A two-helix minibinder against a Bacillales phospholipase A2-like protein

The starting design was a 63-residue minibinder that laid two helices against a phospholipase A2-like domain-containing protein from Bacillales.

Target: MRRQRKAAFCFPGGYRWCGPGCSGPGEPINDVDAICKEHDLCYRRTGDHCKCDQAFLERMQLKIDPTTVKGRHARTMYHYMRYQSLFTCGFRKM

Starting design: SEEEFEREMDKLFEFMDRLVEQFLRRLRDAGGSMSQQEIDDSIDGLLETLNREFDNIKDKVFN

This is the structural model for those sequences.
């Protein structure tokens, strides 16, 4: 089985689990990073990308706060995933 | 910087909002005549644009 190799990018702010190809190692640095880790594990365990993305969006939305650094990080991650999941999840599963 | 990355990502999200609106308008104007394949191809194009512009932001901010 050929593994597709892509450059990993972890979102700025010290995140270990948030970003395309960003999958640790180490403990999440905060609750936003923990949501990202659960999402990565969800993909690995289930392969149901749409369901995993929906859970991510629900949890990450609760962390959005434009008045804090972490809350702005959550906003960026939320919208990035929203577009990724809207285009691949909502329309393709129809 | 983190601040520059955040600003560039916000610009990208605004751009993507406009592209999605254009697609939805095209879908409505077609009155249901767009095939599922045409819809899938349009969605692939939007996602490709998102990924390409994200790569451009990474290069701009971190190079």
């Amino acid at each position: 089985m050929r593994r597709q190799r892509k450059a990993a990018f972890c979102f700025p702010g010290g995140y270990r689990w948030c970003g395309p190809g960003c999958s640790g190692p180490g403990e999440p640095i905060n609750d936003v990073d923990a949501i990202c880790k659960e999402h990565d594990l969800c993909y690995r365990r289930t392969g149901d990308h749409c369901k995993c993305d929906q859970a991510f969006l629900e949890r990450m939305q609760l962390k959005i706060d434009p008045t804090t650094v972490k809350g702005r990080h959550a906003r960026t991650m939320y919208h990035y995933m929203r577009y990724q999941s809207l285009f691949t999840c909502g329309f393709r599963k129809m | 910087s983190e601040e520059e990355f955040e600003r560039e990502m916000d610009k990208l999200f605004e751009f993507m909002d406009r592209l999605v609106e254009q697609f939805l308008r095209r879908l409505r104007d077609a009155g249901g005549s767009m095939s599922q394949q045409e819809i899938d191809d349009s969605i692939d194009g939007l996602l490709e644009t998102l990924n390409r512009e994200f790569d451009n932001i990474k290069d701009k901010v971190f190079n």

Binder F5, F54 and F62 gathered around the target loop carrying F9, F11 and P12. Binder F13 lay among T76, H79, Y80 and Y83 on a target helix, while F23, I43, L46 and L47 covered target F87 and F91. Acidic residues on the binder's first helix paired with target R72, R75 and R82.

All structures and binding effects here were computed, and none was tested by experiment. Each variant was compared with the baseline, the best design up to that point.

1. The first variant changed F to S at position 5, D to Y at 10 and F to H at 13, and computed binding went down sharply. No reliable pose emerged. The replacements removed two phenyl rings from the interface and the charge that paired with target R75, so the blame could not be divided.

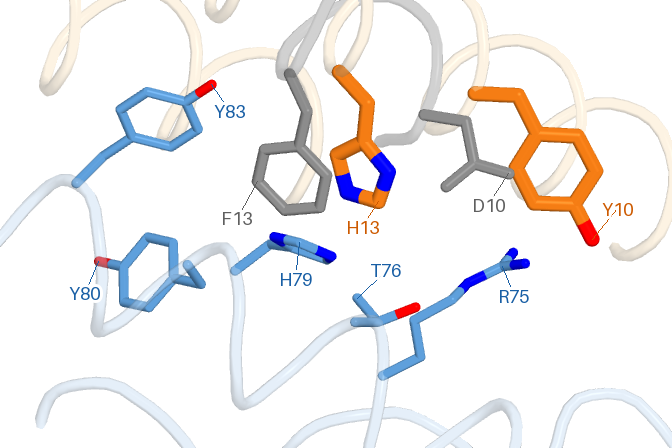
F to H at 13 and D to Y at 10, overlaid on the earlier pose near target R75, H79 and Y83, with old side chains gray, new ones orange and target residues blue. Throughout, dashed lines are the polar contacts of just the one model drawn; the discussion ignores those that don't recur across predictions.

2. F to Q at position 54, K to L at 58 and F to D at 62 were together expected to hurt badly. The complex could not be modelled with confidence. All three original residues had touched target F9, and polar groups probably made poor substitutes for two rings on that greasy patch.

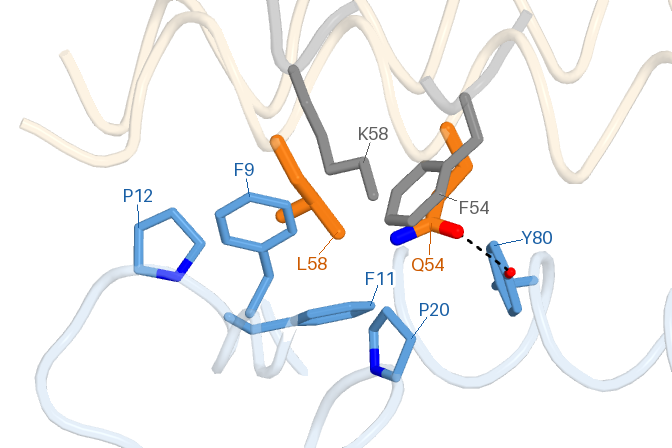
F to Q at 54 and K to L at 58, with target F9, F11, P12, P20 and Y80.

3. With F to V at position 13, N to H at 51 and F to M at 62, computed binding fell steeply. Histidine preserved the hydrogen bond to target Q84. Valine, however, packed only against target H79, and methionine lost hold of target F9 and P12, making the missing rings the likelier causes.

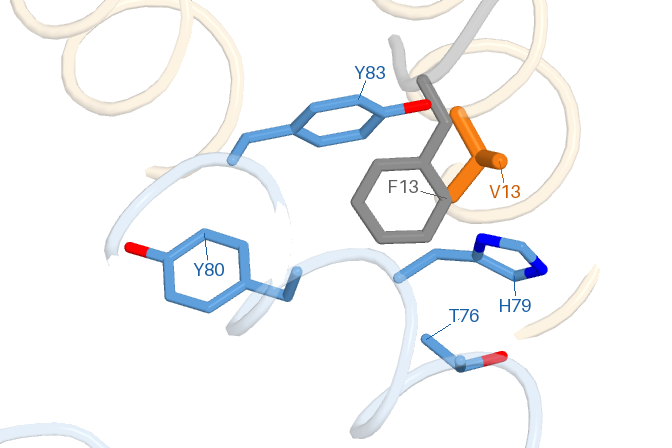
F to V at 13, with target T76, H79, Y80 and Y83.

4. Next came D to K at position 10, F to I at 23 and F to E at 54, with a large drop in computed binding. The placement became uncertain. In the old pose, lysine would have faced the like charge of target R75, isoleucine would have offered target F91 less surface, and glutamate would have sat among target rings.

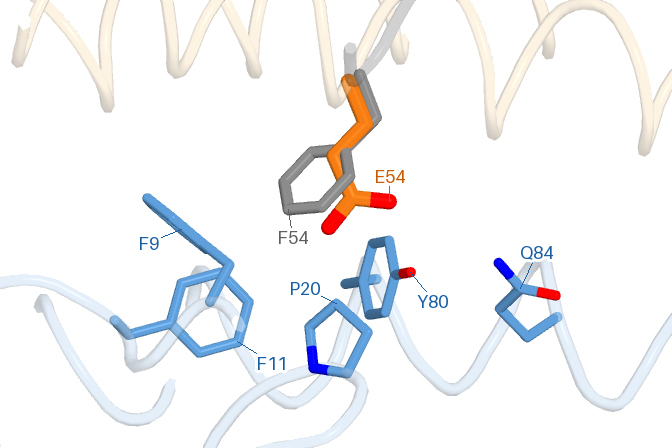
F to E at 54, overlaid on the earlier pose beside target F9, F11, P20 and Y80.

5. Replacing D with S at position 10, D with N at 17 and F with L at 62 was expected to hurt. The neutral side chains gave up salt bridges to target R75 and R82, and leucine reached target F9 but no longer P12. Either kind of loss could have contributed.

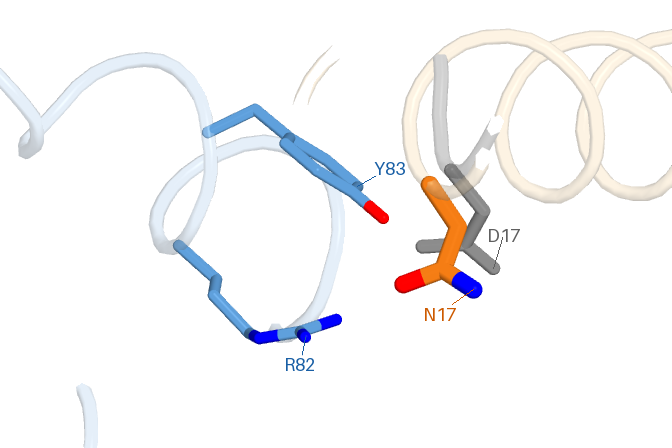
D to N at 17, with target R82 and Y83.

6. F to I at position 5, D to T at 17 and I to F at 43 sent computed binding far down. Without a dependable pose, the cause stayed open. The variant had removed a ring from the target loop and an acid from target R82, while adding bulk where isoleucine had fitted against target F87 and F91.

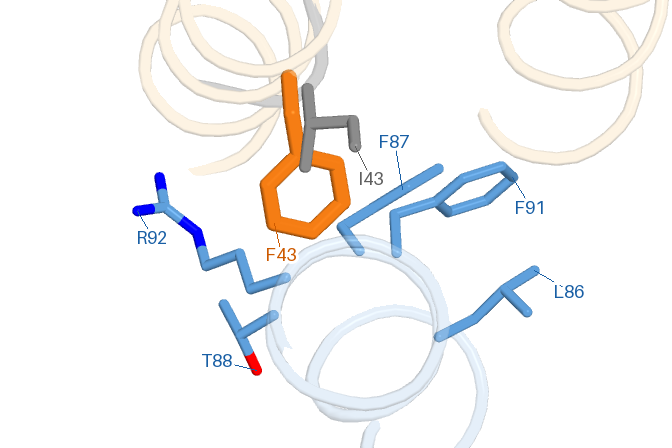
I to F at 43, overlaid on the earlier pose near target L86, F87 and F91.

7. A single replacement, D to E at position 55, raised computed binding and gave a new baseline. Neither acid made a lasting target contact, although binder L24 now touched target F91. Glutamate generally suits a helix better than aspartate, which may have mattered, but the contacts offered no clear explanation.

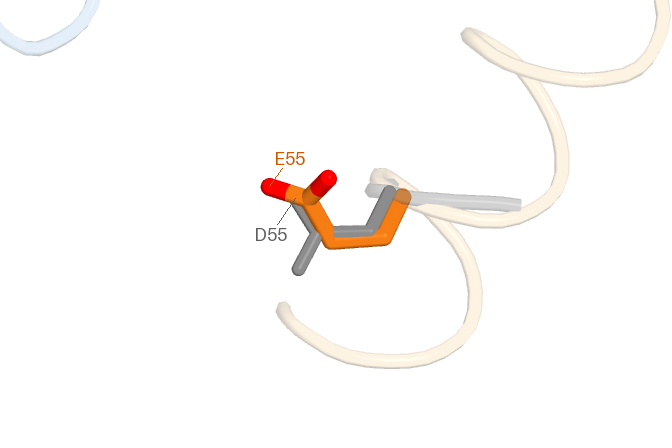
D to E at 55, with no target residue near enough to draw.

8. The combination of F to Y at position 5, L to R at 46 and N to Y at 51 was expected to hurt severely. No trustworthy pose was found. It added a hydroxyl by target F9 and P12, a charge near target L86, and a bulky ring where asparagine had hydrogen-bonded to target Q84.

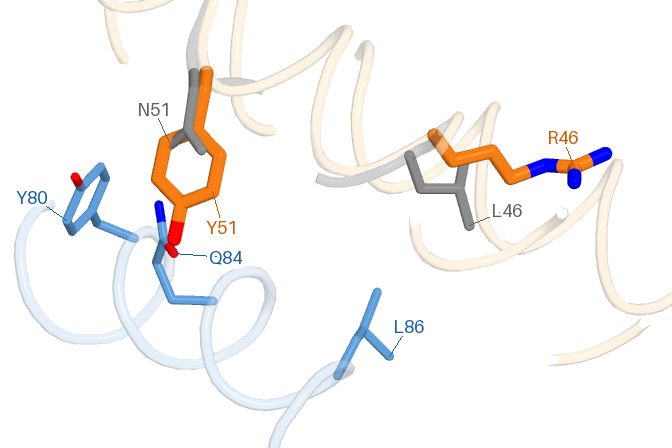
N to Y at 51 and L to R at 46, overlaid on the earlier pose with target Y80, Q84 and L86.

9. Computed binding went down with F to M at position 13 and L to V at 47. Methionine still met target H79 and Y83 but missed T76 and Y80, and valine kept target F87 but lost Q84. A flexible chain apparently covered less than the flat ring, although this pair did not isolate that effect.

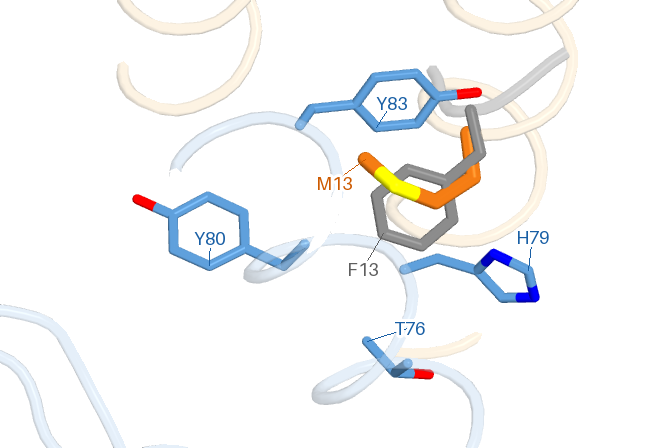
F to M at 13, with target T76, H79, Y80 and Y83.

10. D to E at position 29 and K to V at 58 were expected to help, and both were carried forward. Position 29 stayed off the interface. Valine touched target P12 as well as F9, plausibly suiting that nonpolar surface better than lysine. Binder M9, L50 and N51 also picked up target Y80, while E2 and F5 lost some loop contacts. Neither replacement could be credited alone.

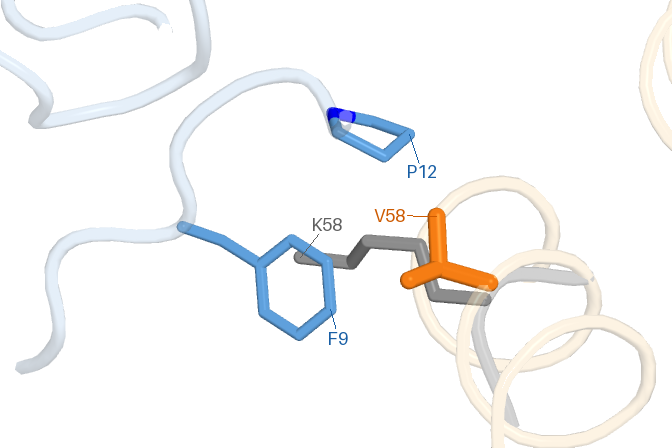
K to V at 58 beside target F9 and P12, with the old binder overlaid on the new pose.

11. On its own, L to H at position 50 lowered computed binding. Histidine kept leucine's contacts with target Y80 and Y83 and added a hydrogen bond to target Q84, while binder M9 and N51 lost target Y80. The new bond may not have repaid the cost of burying a polar ring.

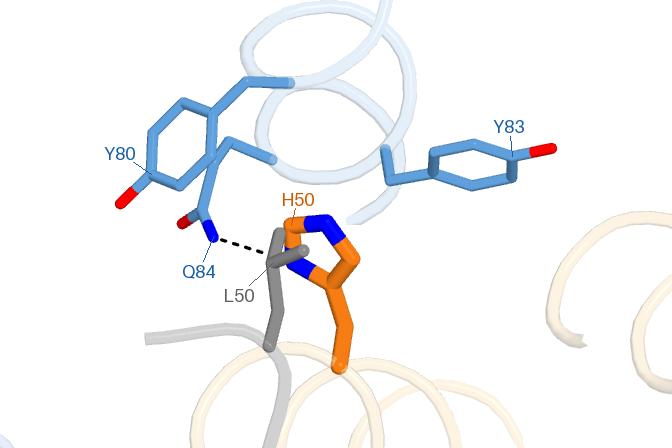
L to H at 50, with target Y80, Y83 and Q84.

12. F to V at position 5, also alone, made computed binding plunge. Phenylalanine had rested against target F11 and P12, and with valine the binder had no well-defined placement. Hydrophobic character was evidently not enough, and the ring's reach and shape probably mattered.

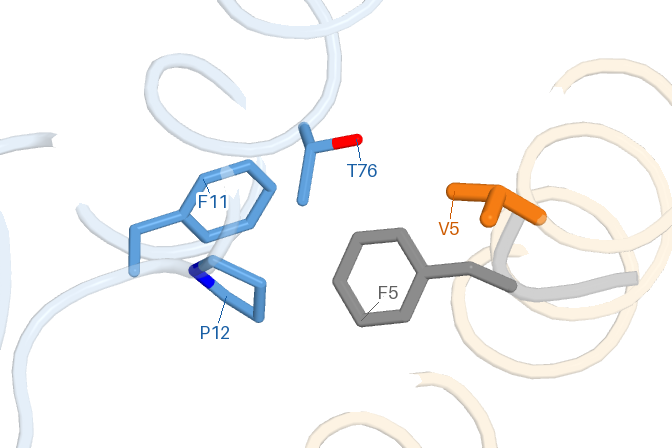
F to V at 5, with target F11, P12 and T76.

13. F to Y at position 13, D to N at 17 and L to F at 46 were expected to hurt. Tyrosine kept the old contacts and added hydrogen bonds to the target backbone at T76 and Y80, and the new phenylalanine still met target F87. Asparagine lost the salt bridge to target R82 and only grazed Y83, a possible cause that was not tested separately.

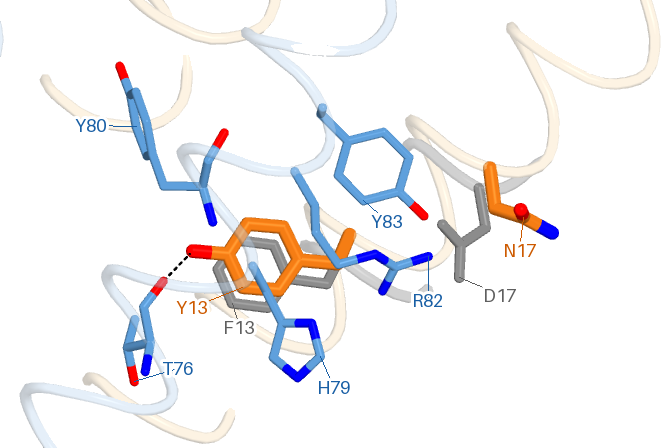
F to Y at 13 and D to N at 17, with target T76, H79, Y80, R82 and Y83.

14. Changing D to N at position 40 left computed binding essentially level, and the baseline stayed. A backbone hydrogen bond with target R92 disappeared, while binder E6 regained a salt bridge to target R75. The acid at 40 seemed dispensable.

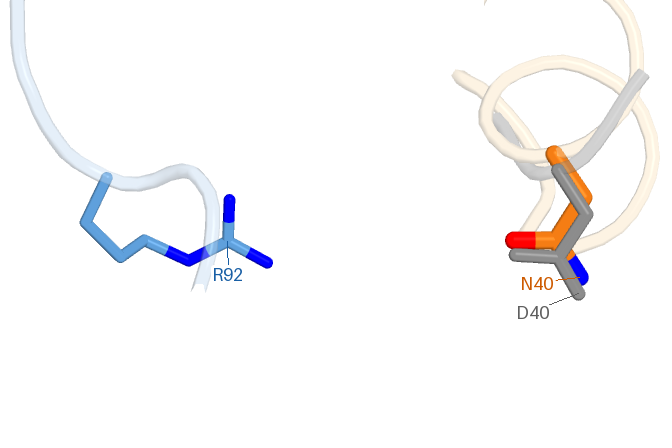
D to N at 40, with target R92.

15. With E to R at position 21, L to G at 47 and L to F at 50, computed binding went up, and all three entered the baseline. The pose shifted. Phenylalanine reached target Q84 and F87 as well as Y80 and Y83, while glycine scarcely met F87 and position 21 made no steady contact. Glycine may have made room for the ring one helical turn away, though the replacements were not separated. The gain came despite binder D17 losing its salt bridge to target R82.

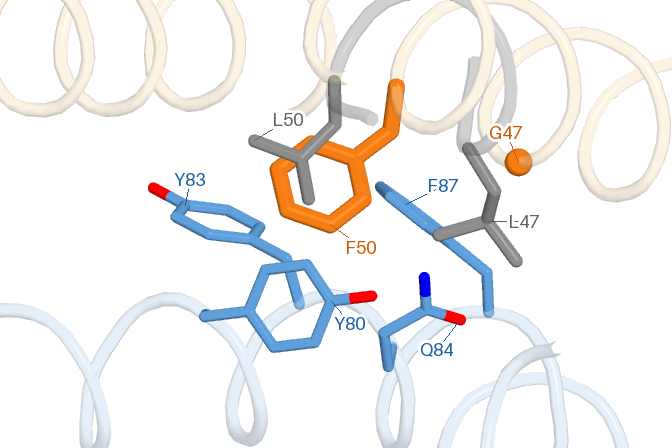
L to F at 50 and L to G at 47, with target Y80, Y83, Q84 and F87.

16. The lone replacement of F with I at position 13 was expected to hurt. Isoleucine retained target H79 but let go of T76, Y80 and Y83. As with valine, a short branched chain seemed unable to span the site.

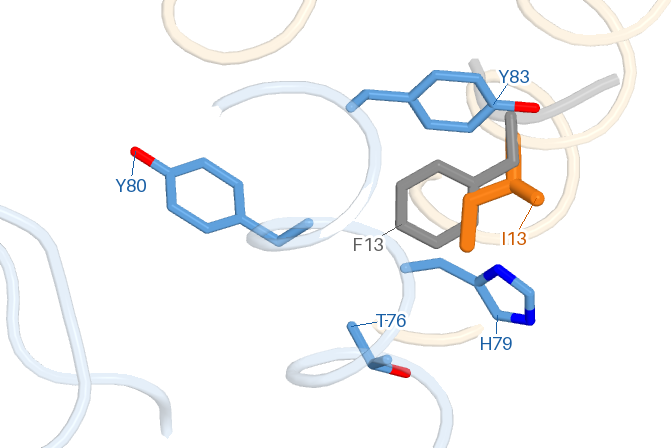
F to I at 13, with target T76, H79, Y80 and Y83.

17. L to T at position 46 brought computed binding down. Both residues touched target F87, so the contacts did not explain the difference. Threonine is smaller, more polar and less comfortable in a helix, and any of these could have counted.

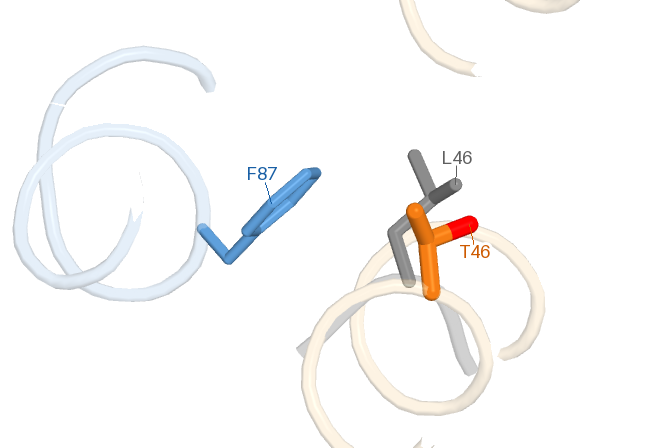
L to T at 46, with target F87.

18. E to Q at position 2, G to F at 47 and E to D at 55 were expected to hurt greatly. Glutamine kept the hydrogen bond to target H73 but packed less against it. Phenylalanine met target Q84, F87 and T88, and the salt bridge from position 55 moved from target R5 to K6. Binder E6 lost its pairing with target R72, and V20 lost target F91. Crowding beside binder F50 was conceivable but not established.

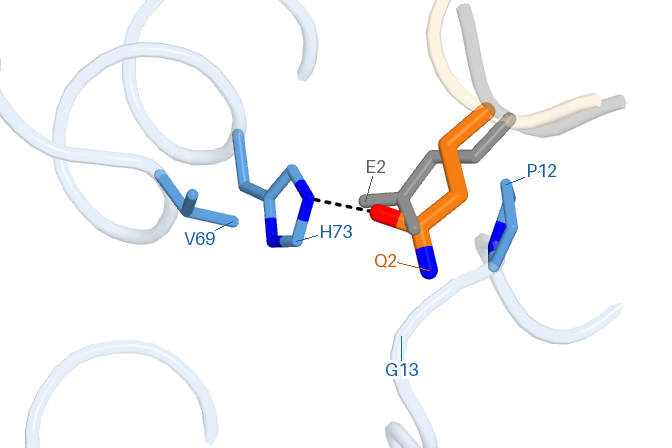
E to Q at 2, with target P12, G13, V69 and H73.

19. Computed binding dropped heavily after E to L at position 2 and I to N at 43. Leucine kept target P12 but could not hydrogen-bond to H73. Asparagine bonded to the backbone of target F87, yet placed a polar amide against target F87 and F91, probably a poor exchange for isoleucine. Binder F54 also lost target F11.

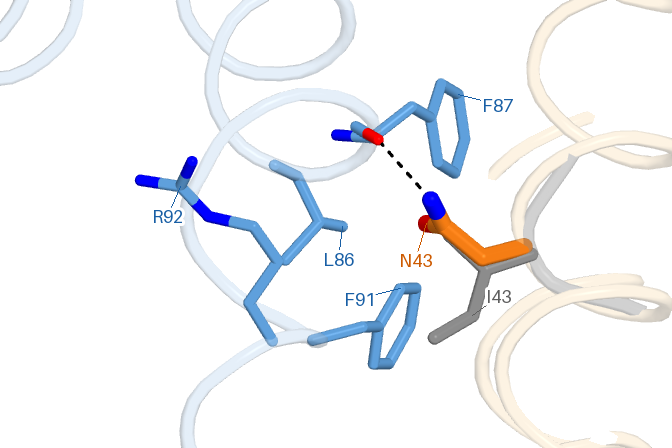
I to N at 43, with target L86, F87, F91 and R92.

The best design overall was variant 15, with a confidently modelled interface and computed binding far above the start. It carried E to R at position 21, D to E at 29, L to G at 47, L to F at 50, D to E at 55 and K to V at 58.

Final design: SEEEFEREMDKLFEFMDRLVRQFLRRLREAGGSMSQQEIDDSIDGLGETFNREFENIVDKVFN

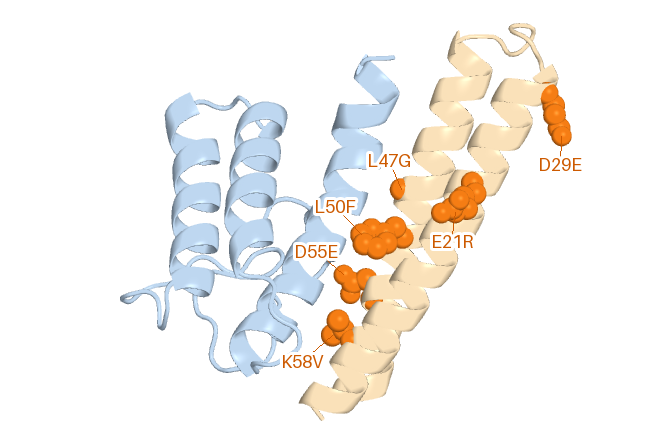
The final complex, with the target pale blue, the binder pale orange and side chains that differ from the start as orange spheres.

For this target, the predictions favored a broad nonpolar face built on phenylalanines. Binder F5 at the target loop and F13 among target T76, H79, Y80 and Y83 had the clearest support, from single replacements. F54 and F62, also at the loop, were changed only alongside other positions, always with a predicted loss. Nonpolar I43 and L46 suited target F87. F50 with a tiny neighbor at 47, and V58 by target F9, were favored as parts of combinations.

Around that face, the best model placed binder acids at 6 and 10 against target R72 and R75, at 44 against R92 and at 55 against R5, with binder E2 and N51 hydrogen-bonded to target H73 and Q84. The predictions argued against shrinking the rings at 5 and 13 or putting polar side chains at 43, 46, 50 and 54, even where the exchange offered a new hydrogen bond.